# Nanobody design against a cyclic nucleotide-binding domain-containing protein

The target is a cyclic nucleotide-binding domain-containing protein from Prolixibacteraceae.

Target sequence (possibly a single domain): MQRVRLILNRRFPFLGKNLLDEIEQHGLIQEVRVGDEILREGQTIKSFPLILEGSLRVVRTEKDGRELLLYLLNPGDVCSMALTCCMGQQQSNVNAIAEKDSLIVRIPVDLLDDWMMRFPEWKSFMMYAYRKRFDELLETIDAIAFLNLDERLERFFRSRFEATGEKLFHGKHQDIAYQLNTSREVVSRLLKKMEQRGMVKLSRNEVDFSALINAKA

Starting nanobody (numbered sequentially along the chain): QVQLVESGGGLVQAGDSLRLSCAASGRTSSNYAMGWFRQALGKEREFVAVINMNTGKTYYTDSVKGRFTISRDNAKNTVYLQMNSLKPEDTAVYYCARAEAYFDVFFVDYDNEKYWGQGTQVTVSS

Backbone model:
């Protein structure tokens, strides 16, 4: 009891006294050992875990028994996937397993709406948790788009050749970046790379992509 | 690297005031908090006061509310702790800390010494 309050004060000093009292009053304190399952796939979610010490891994189990790691929860993290499931009274689509010996507080999901209304610091913490997951999704989308941006840039030039018959693009790198929904810096870096490989020749406001069109792609 | 330098500690009598300062040097992130933590002999480091350096929002542990005031000077990357009506229970080493922040949420990394100053002793005699 006192140990948990000290850890809460140390880990989450932005939580006010009244909210800390609510967490102590309504939260279920649980020590878990490495390998313990905190949440099983198919289980109805009735509580929301807050990580005080240790780490949890969130996974999906494939039908052949393999684990697909989705993410890790460390002290101060909130699992946004679990929050979404909890609000909908859904069965869990994931397993949550202790990655190391951990200390958690399970918070009944029916308190979430009340605490959002009563405690601005809780609202800020929940919005941070959702924003963190959203930012991770944006980073994943950027990584996917960037990984195949070479292909998209090649398609851009091929499409212009098919439309005009010209093998010379007249325009700024920023114009290309706009059309590919990326930054000028990224386009410039990729065009320089392609030039080094002999696929294009760069001049002021021009890209000669004839080598790209003539090459077997 | 950010370096944190505390000053202003000392020996005072109960009821006296002290003002601590902590200057951060080096480049800072776009959203961060700074604050004060204290460690009395034989105890763990505890939260005292934090200010979000971007918004100016302040947080205090209950035992210091009304007596301590945290403030900032963003031009100097400096945070101050005005400690009034000091009690013997306030005796501790006071550490300045820097934390990454997102709006009103901040994260204290107790294990990474780069986010902490060297500490300054405050001793309040009865």
């Amino acid at each position: 009891m006192q140990r948990v309050r000290l850890i809460l004060n140390r880990r989450f000093p932005f939580l006010g006294k009244n909210l800390l009292d609510e967490i102590e009053q309504h939260g279920l304190i649980q020590e878990v050992r490495v390998g313990d399952e905190i949440l099983r796939e198919g289980q109805t979610i009735k509580s929301f875990p807050l990580i005080l010490e240790g780490s949890l891994r969130v996974v999906r189990t494939e039908k052949d028994g393999r684990e697909l790691l989705l993410y890790l929860l460390n002290p101060g993290d909130v699992c946004s996937m679990a929050l979404t499931c909890c609000m909908g009274q859904q069965q869990s689509n994931v397993n949550a397993i202790a990655e190391k010996d951990s200390l958690i507080v399970r918070i009944p999901v029916d308190l979430l709406d009340d605490w959002m209304m009563r405690f601005p610091e809780w609202k800020s913490f929940m919005m941070y948790a959702y924003r963190k997951r959203f930012d991770e999704l944006l980073e994943t989308i950027d990584a996917i788009a960037f990984l195949n941006l070479d292909e998209r840039l090649e398609r851009f030039f091929r499409s212009r050749f098919e439309a005009t018959g010209e093998k010379l693009f007249h325009g700024k790198h920023q114009d290309i970046a706009y059309q590919l929904n990326t930054s000028r810096e990224v386009v410039s870096r990729l065009l320089k790379k392609m030039e080094q490989r002999g696929m294009v020749k760069l001049s002021r406001n021009e890209v000669d992509f004839s080598a790209l069109i003539n090459a077997k792609a | 690297q950010v370096q944190l330098v505390e000053s202003g500690g000392g020996l005072v009598q109960a009821g006296d005031s002290l003002r601590l300062s902590c200057a951060a040097s080096g480049r800072t992130s776009s959203n961060y908090a700074m604050g004060w933590f204290r460690q009395a002999l034989g105890k763990e480091r505890e939260f005292v006061a934090v200010i979000n350096m971007n918004t100016g929002k302040t947080y205090y542990t209950d035992s210091v509310k009304g007596r301590f005031t945290i403030s900032r000077d963003n031009a100097k990357n400096t945070v101050y702790l005005q400690m009034n009506s000091l009690k013997p229970e306030d005796t501790a080493v006071y550490y300045c800390a820097r934390a990454e922040a997102y709006f009103d949420v901040f994260f204290v990394d107790y294990d990474n010494e780069k986010y902490w100053g060297q500490g300054t002793q405050v001793t309040v005699s009865s």

Every structure and outcome described here is computed, and none comes from a measurement.

Round 1. Y59R/Y102Q replaces two binder tyrosines: Tyr59 in CDR2, which rests on target Phe14, and Tyr102 in CDR3, which lies against Tyr128 and Arg131 of a target helix. The variant scores below the starting design, which remains the template for further mutations. The calculation cannot place it reliably on the target. Flexible polar side chains probably substitute poorly for the rings, though either mutation could be responsible.

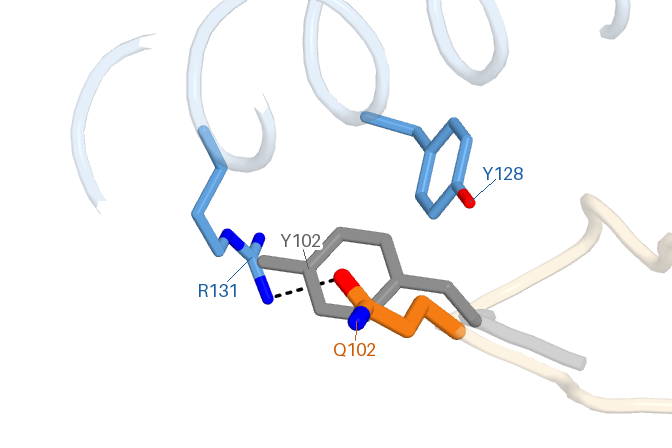
Y102Q beside target Tyr128 and Arg131, with the old side chain in gray, the new one in orange and target residues in blue. The close-ups each come from a single predicted structure, whose polar contacts are dashed; the discussion ignores those that don't recur across predictions.

Round 2. F107I/Y110F alters CDR3, where Phe107 touches target Tyr128, and Tyr110 lies along target Arg10 and hydrogen-bonds to its backbone. The result is a better predicted binder and becomes the template. Ile107 reaches target Phe12 and Gly76 as well as Tyr128, while Phe110 meets target Arg10 and Arg11. Binder Val108 gains a backbone hydrogen bond to Arg11, and binder Asp104 loses its hydrogen bond to target Ser124. The pair may let CDR3 settle closer around Arg11, but their separate contributions are unknown.

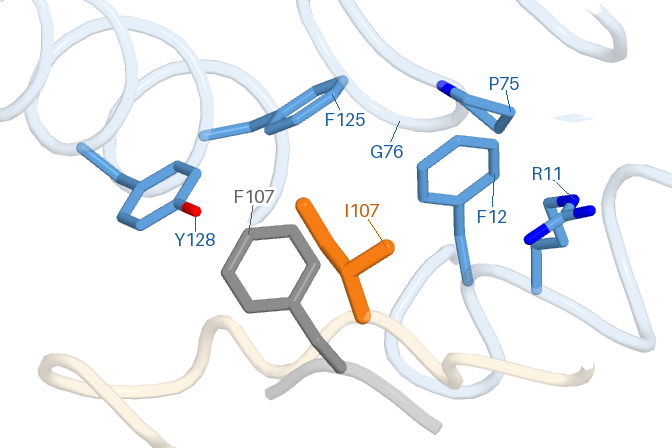
F107I among target Phe12, Gly76, Phe125 and Tyr128.

Round 3. I107T puts threonine in place of the binder isoleucine that contacts target Phe12, Gly76 and Tyr128. The calculation disfavors it, and Ile107 stays. No dependable model of the complex emerges. Threonine is also beta-branched, but it is shorter and carries a hydroxyl, which probably suits these aromatic surroundings less well.

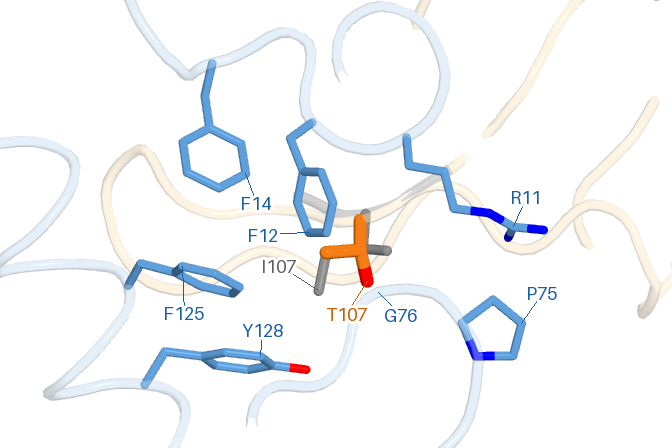
I107T with target Phe12, Gly76, Phe125 and Tyr128 nearby.

Round 4. D104S/F106P changes CDR3 residues Asp104, which only grazes target Phe14 and Ser124, and Phe106, which sits on Pro13 and Phe14 of a target loop. This variant scores far below the template and is dropped. Its position on the target is uncertain. Proline restricts the backbone and removes an amide hydrogen, so it may distort CDR3, although the loss of Asp104 could also matter.

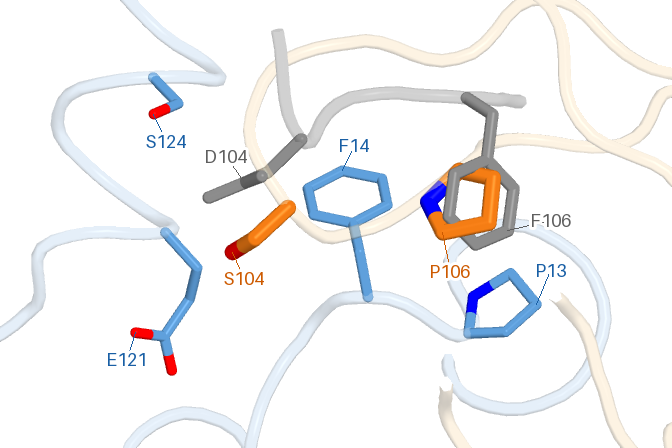
F106P and D104S laid onto the template's pose, near target Pro13, Phe14, Glu121 and Ser124.

Round 5. F106V trades the binder ring over target Pro13 and Phe14 for a small branched side chain. The mutation is favored by the calculation and carried forward. Val106 keeps the contact with Pro13, which binder Val50 now touches too. In the binder framework, Arg45 gains a backbone hydrogen bond to target Arg10 and Phe47 meets the same arginine, while binder Ile107 leaves target Gly76. Less bulk at position 106 plausibly lets the body of the nanobody approach more closely.

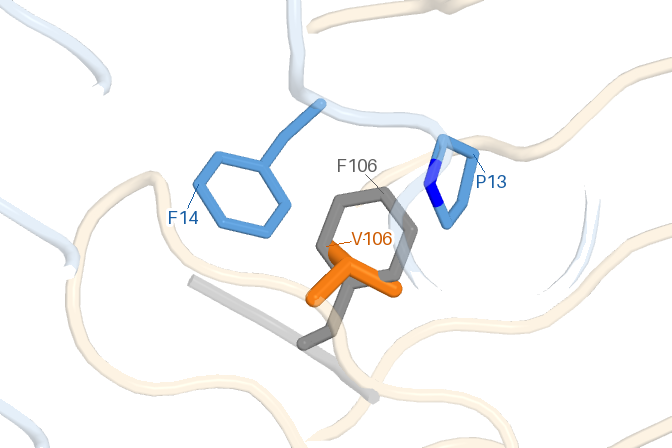
F106V next to target Pro13 and Phe14.

Round 6. Y102L replaces binder Tyr102, which in this template leans on target Tyr128. The leucine variant is a poorer predicted binder, so tyrosine is retained. Leu102 touches both Tyr128 and Arg131 of the target, and lost contacts therefore do not explain the result. A flat ring with a polar tip may simply match this helix surface better.

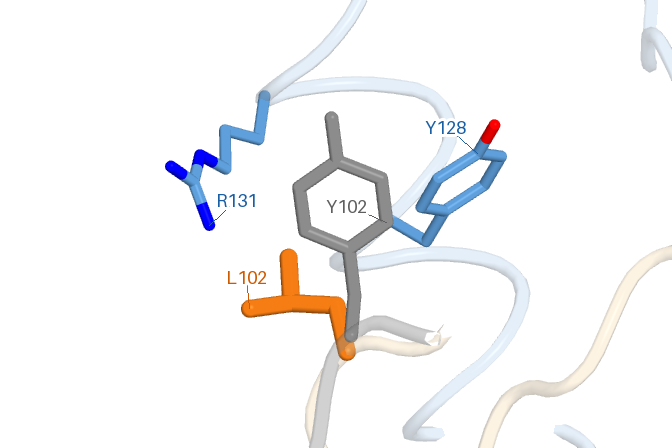
Y102L facing target Tyr128 and Arg131.

Round 7. Y59D/D104S mutates binder Tyr59, now lying across target Pro13 and Phe14, and binder Asp104, which in this template again hydrogen-bonds to target Ser124. The pair is strongly disfavored and is not kept. The prediction settles on no clear binding arrangement. A short, charged side chain against the nonpolar target loop is a likely cost, but it cannot be separated from the change at position 104.

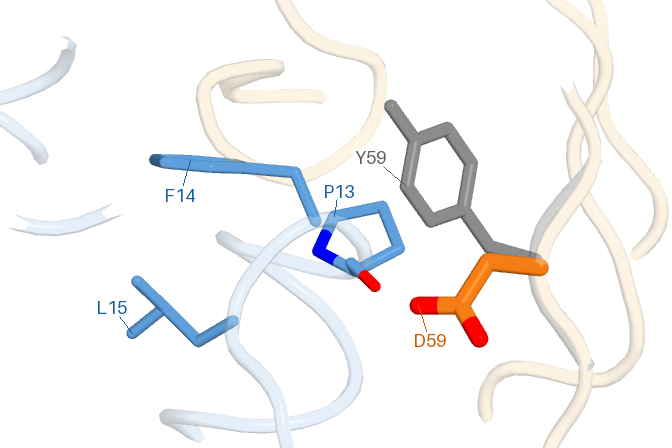
Y59D superimposed on the template's pose, with target Pro13, Phe14 and Leu15.

Round 8. V50Q exchanges the CDR2 valine that touches target Pro13 for glutamine. It gives a much poorer predicted binder, leaving the template unchanged. The modelled complex is too uncertain for contacts to be read. Glutamine is longer and polar, and it may crowd the proline, whose ring offers its amide no hydrogen-bonding partner.

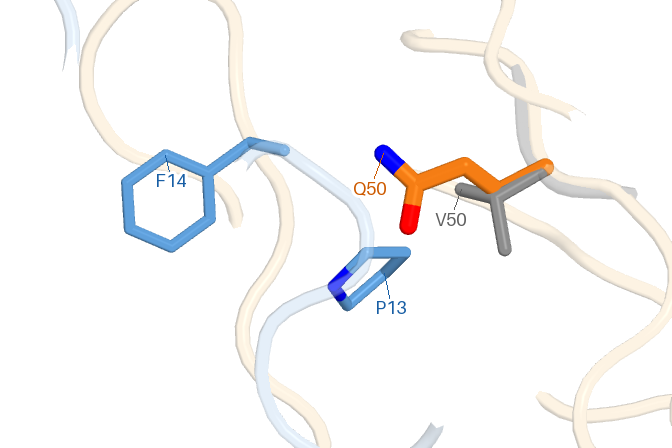
V50Q laid onto the template's pose beside target Pro13 and Phe14.

Round 9. V105W enlarges a CDR3 valine that sits among target Phe14, Ser124, Phe125 and Tyr128, where loop and helix meet. The variant falls far below the template and is set aside. It has no reliable placement on the target. Tryptophan is amply hydrophobic, so the likely problem is that its indole cannot fit the space valine occupies.

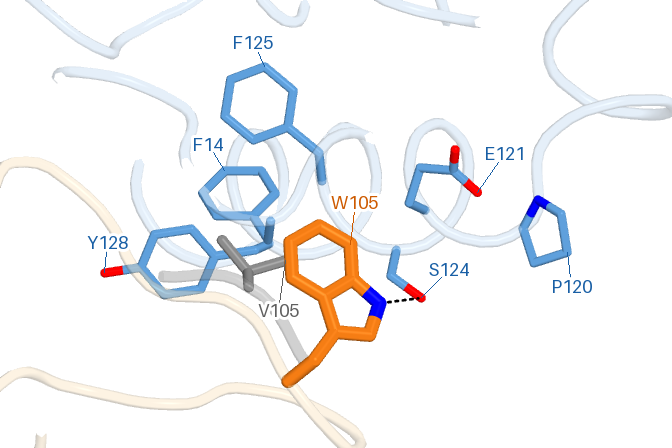
V105W amid target Phe14, Ser124, Phe125 and Tyr128.

Round 10. Y59F removes the hydroxyl from the binder tyrosine that covers target Pro13 and Phe14. This scores below the template, which keeps Tyr59. Phe59 still meets Phe14 but no longer Pro13. Elsewhere, binder Glu44 picks up target Leu6 and binder Ile107 regains target Gly76. Those additions apparently do not compensate, suggesting that position 59 benefits from enough reach to span both loop residues.

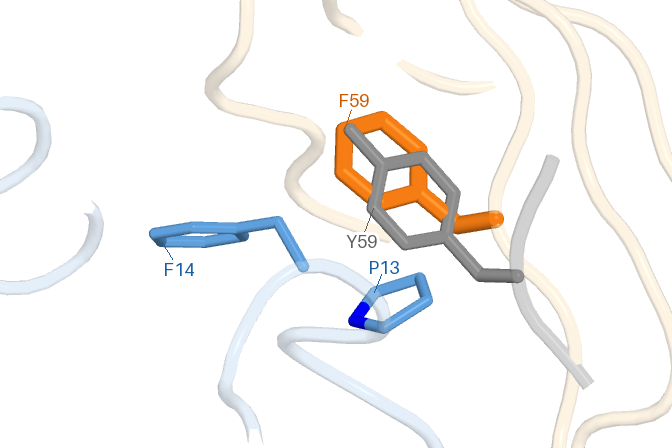
Y59F alongside target Pro13 and Phe14.

Round 11. V108A trims binder Val108, which contacts target Arg11 and Pro13 and makes backbone hydrogen bonds with Arg11, including a main-chain to main-chain link. The calculation strongly disfavors alanine, and valine stays. No trustworthy complex is predicted. Alanine could in principle make the same hydrogen bonds, so the valine side chain probably matters by filling space and helping hold the backbone in position.

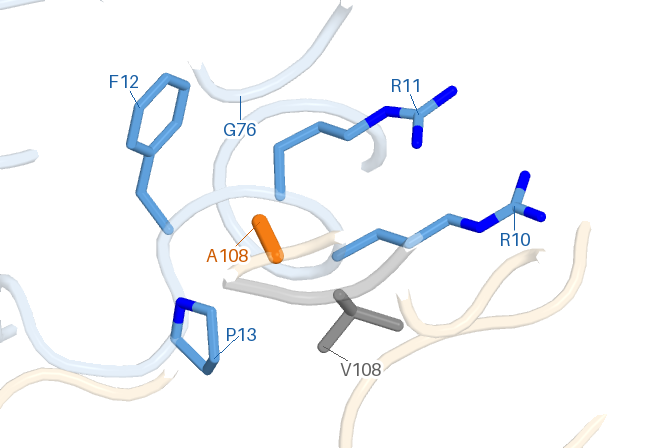
V108A near target Arg10, Arg11, Phe12 and Pro13.

Round 12. Y59W puts tryptophan where binder Tyr59 rests on target Pro13 and Phe14. The variant scores above the template and takes its place. Trp59 keeps both contacts, and binder Glu100 comes to touch target Tyr128. The broader indole probably covers the proline and phenylalanine more fully, consistent with the poorer showing of the smaller Phe59.

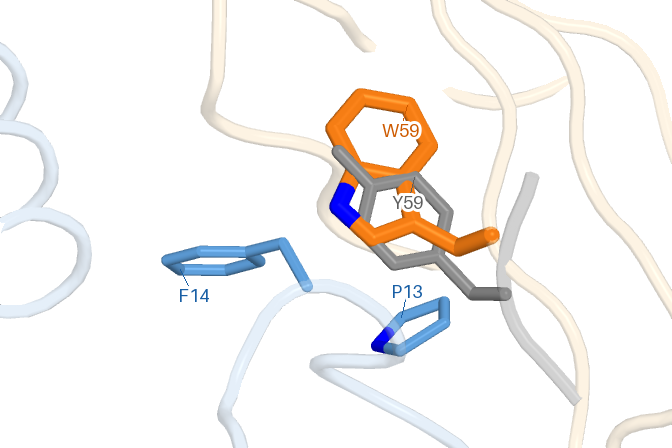
Y59W alongside target Pro13 and Phe14.

Round 13. A99I/D111E changes CDR3 residues Ala99, which has no consistent target contact, and Asp111, which forms a salt bridge with target Arg11. Together they make a better predicted binder, and both enter the template. Glu111 keeps the salt bridge and also reaches target Pro75, while Ile99 still makes no lasting contact. Binder Ile107 gains target Phe125, and binder Glu100 loses its contact and hydrogen bond with target Tyr128. The longer acid may reach Arg11 more comfortably, or isoleucine may support the loop from within; this round cannot distinguish the two.

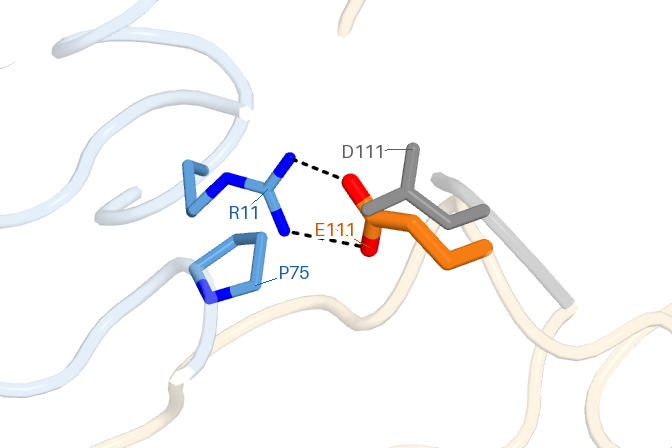
D111E with target Arg11 and Pro75.

Round 14. V108Y introduces a ring at binder Val108, which lies against target Arg11 and Pro13 and is tied to Arg11 by backbone hydrogen bonds. The tyrosine variant scores far below the template and is discarded. The calculation finds no convincing way to seat it. A large side chain probably pushes the two backbones apart, and alongside the alanine result this suggests a site closely matched to valine's size.

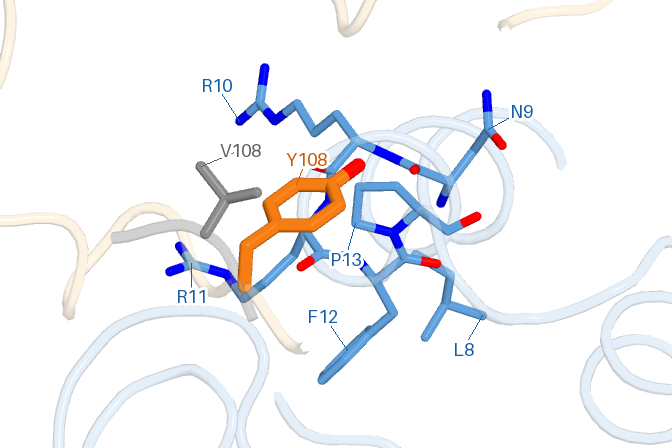
V108Y overlaid on the template's pose, with the target stretch from Leu8 to Pro13.

Round 15. V105L adds one carbon to the binder side chain nestled among target Phe14, Ser124, Phe125 and Tyr128. Predicted binding is much poorer, so Val105 is retained. The nanobody shifts, and Leu105 touches target Phe12 instead of Phe14 while keeping the helix contacts. Binder Phe47, Tyr102 and Asp104 gain target Phe14, Met127 and Pro120, respectively. However, binder Arg45 and Phe47 lose their hold on target Arg10, and binder Val50 leaves target Pro13. As with tryptophan, the site seems unable to take extra bulk without disturbing the wider interface.

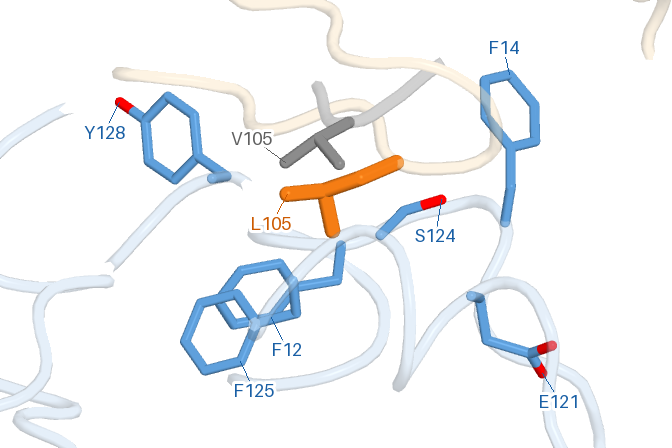
V105L among target Phe12, Phe14, Ser124, Phe125 and Tyr128.

Round 16. V106D places an acid at binder Val106, which in this template touches both Pro13 and Phe14 of the target. The mutation is heavily disfavored and goes no further. Its binding geometry is unresolved. Aspartate is close to valine in size, so the likely penalty is stripping water from a charge against a nonpolar surface.

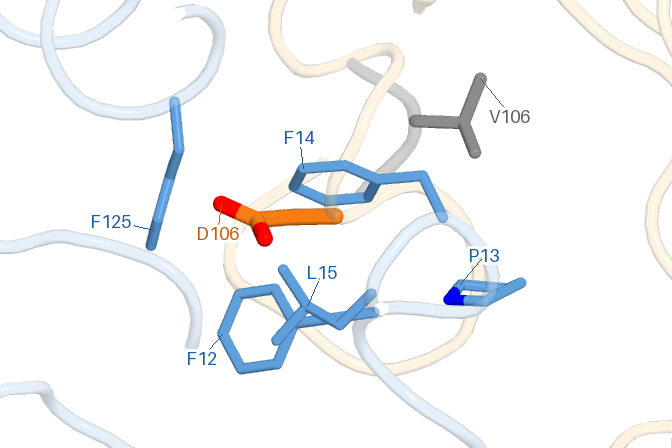
V106D laid onto the template's pose near target Phe12, Pro13, Phe14 and Phe125.

Round 17. Y102F/E111D removes the hydroxyl of binder Tyr102, which lies on target Tyr128 and Arg131, and shortens binder Glu111, which pairs with target Arg11 and touches Pro75. The variant scores below the template, and neither mutation is kept. Phe102 preserves the helix contacts and adds target Met127, whereas Asp111 has no stable contact with the target. The lost salt bridge is a plausible cause, although the missing hydroxyl may contribute.

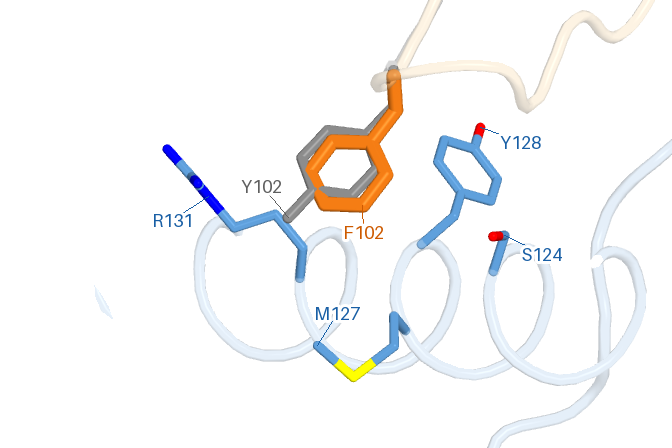
Y102F beside target Ser124, Met127, Tyr128 and Arg131.

The best design is the template from round 13, which carries Y59W/A99I/F106V/F107I/Y110F/D111E. It is a far better predicted binder than the starting nanobody, and its interface is modelled with confidence.

Final sequence: QVQLVESGGGLVQAGDSLRLSCAASGRTSSNYAMGWFRQALGKEREFVAVINMNTGKTWYTDSVKGRFTISRDNAKNTVYLQMNSLKPEDTAVYYCARIEAYFDVVIVDFENEKYWGQGTQVTVSS

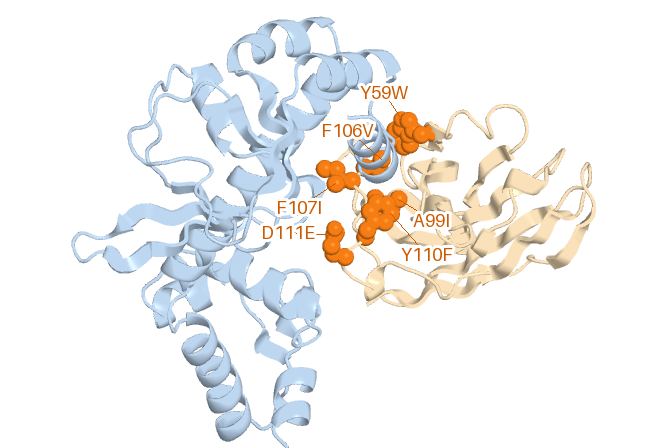
The whole final complex, with the target in pale blue, the binder in pale orange and the side chains that differ from the start as orange spheres.

The predictions favor a run of compact, branched, nonpolar side chains at binder positions 105 to 108. Val105 fits between target Phe14 and the helix bearing Ser124, Phe125 and Tyr128. Val106 covers target Pro13 and Phe14, Ile107 meets target Phe12, Phe125 and Tyr128, and Val108 bonds through its backbone to target Arg11. Around this core, the calculation prefers a broad ring at binder position 59, with tryptophan above tyrosine and tyrosine above phenylalanine. It also favors keeping binder Val50 against target Pro13, and binder Tyr102 against target Tyr128 and Arg131.

The target's Arg10 and Arg11 form the charged part of the modelled site. Binder Glu44, Arg45 and Phe47 engage Arg10, binder Phe110 lies against both arginines, and binder Glu111 pairs with Arg11. The support here is less direct, since the framework residues are never mutated, and Phe110 and Glu111, like Ile99, are tested only alongside other mutations.

The predictions argue against polar or charged replacements at binder positions 50, 106 and 107, larger side chains at 105, and either shrinking or enlarging Val108. Charge at 59 and proline at 106 also look unfavorable, though both appear only in double mutants. Extra bulk is favored at position 59, while the middle of CDR3 does best with valine and isoleucine.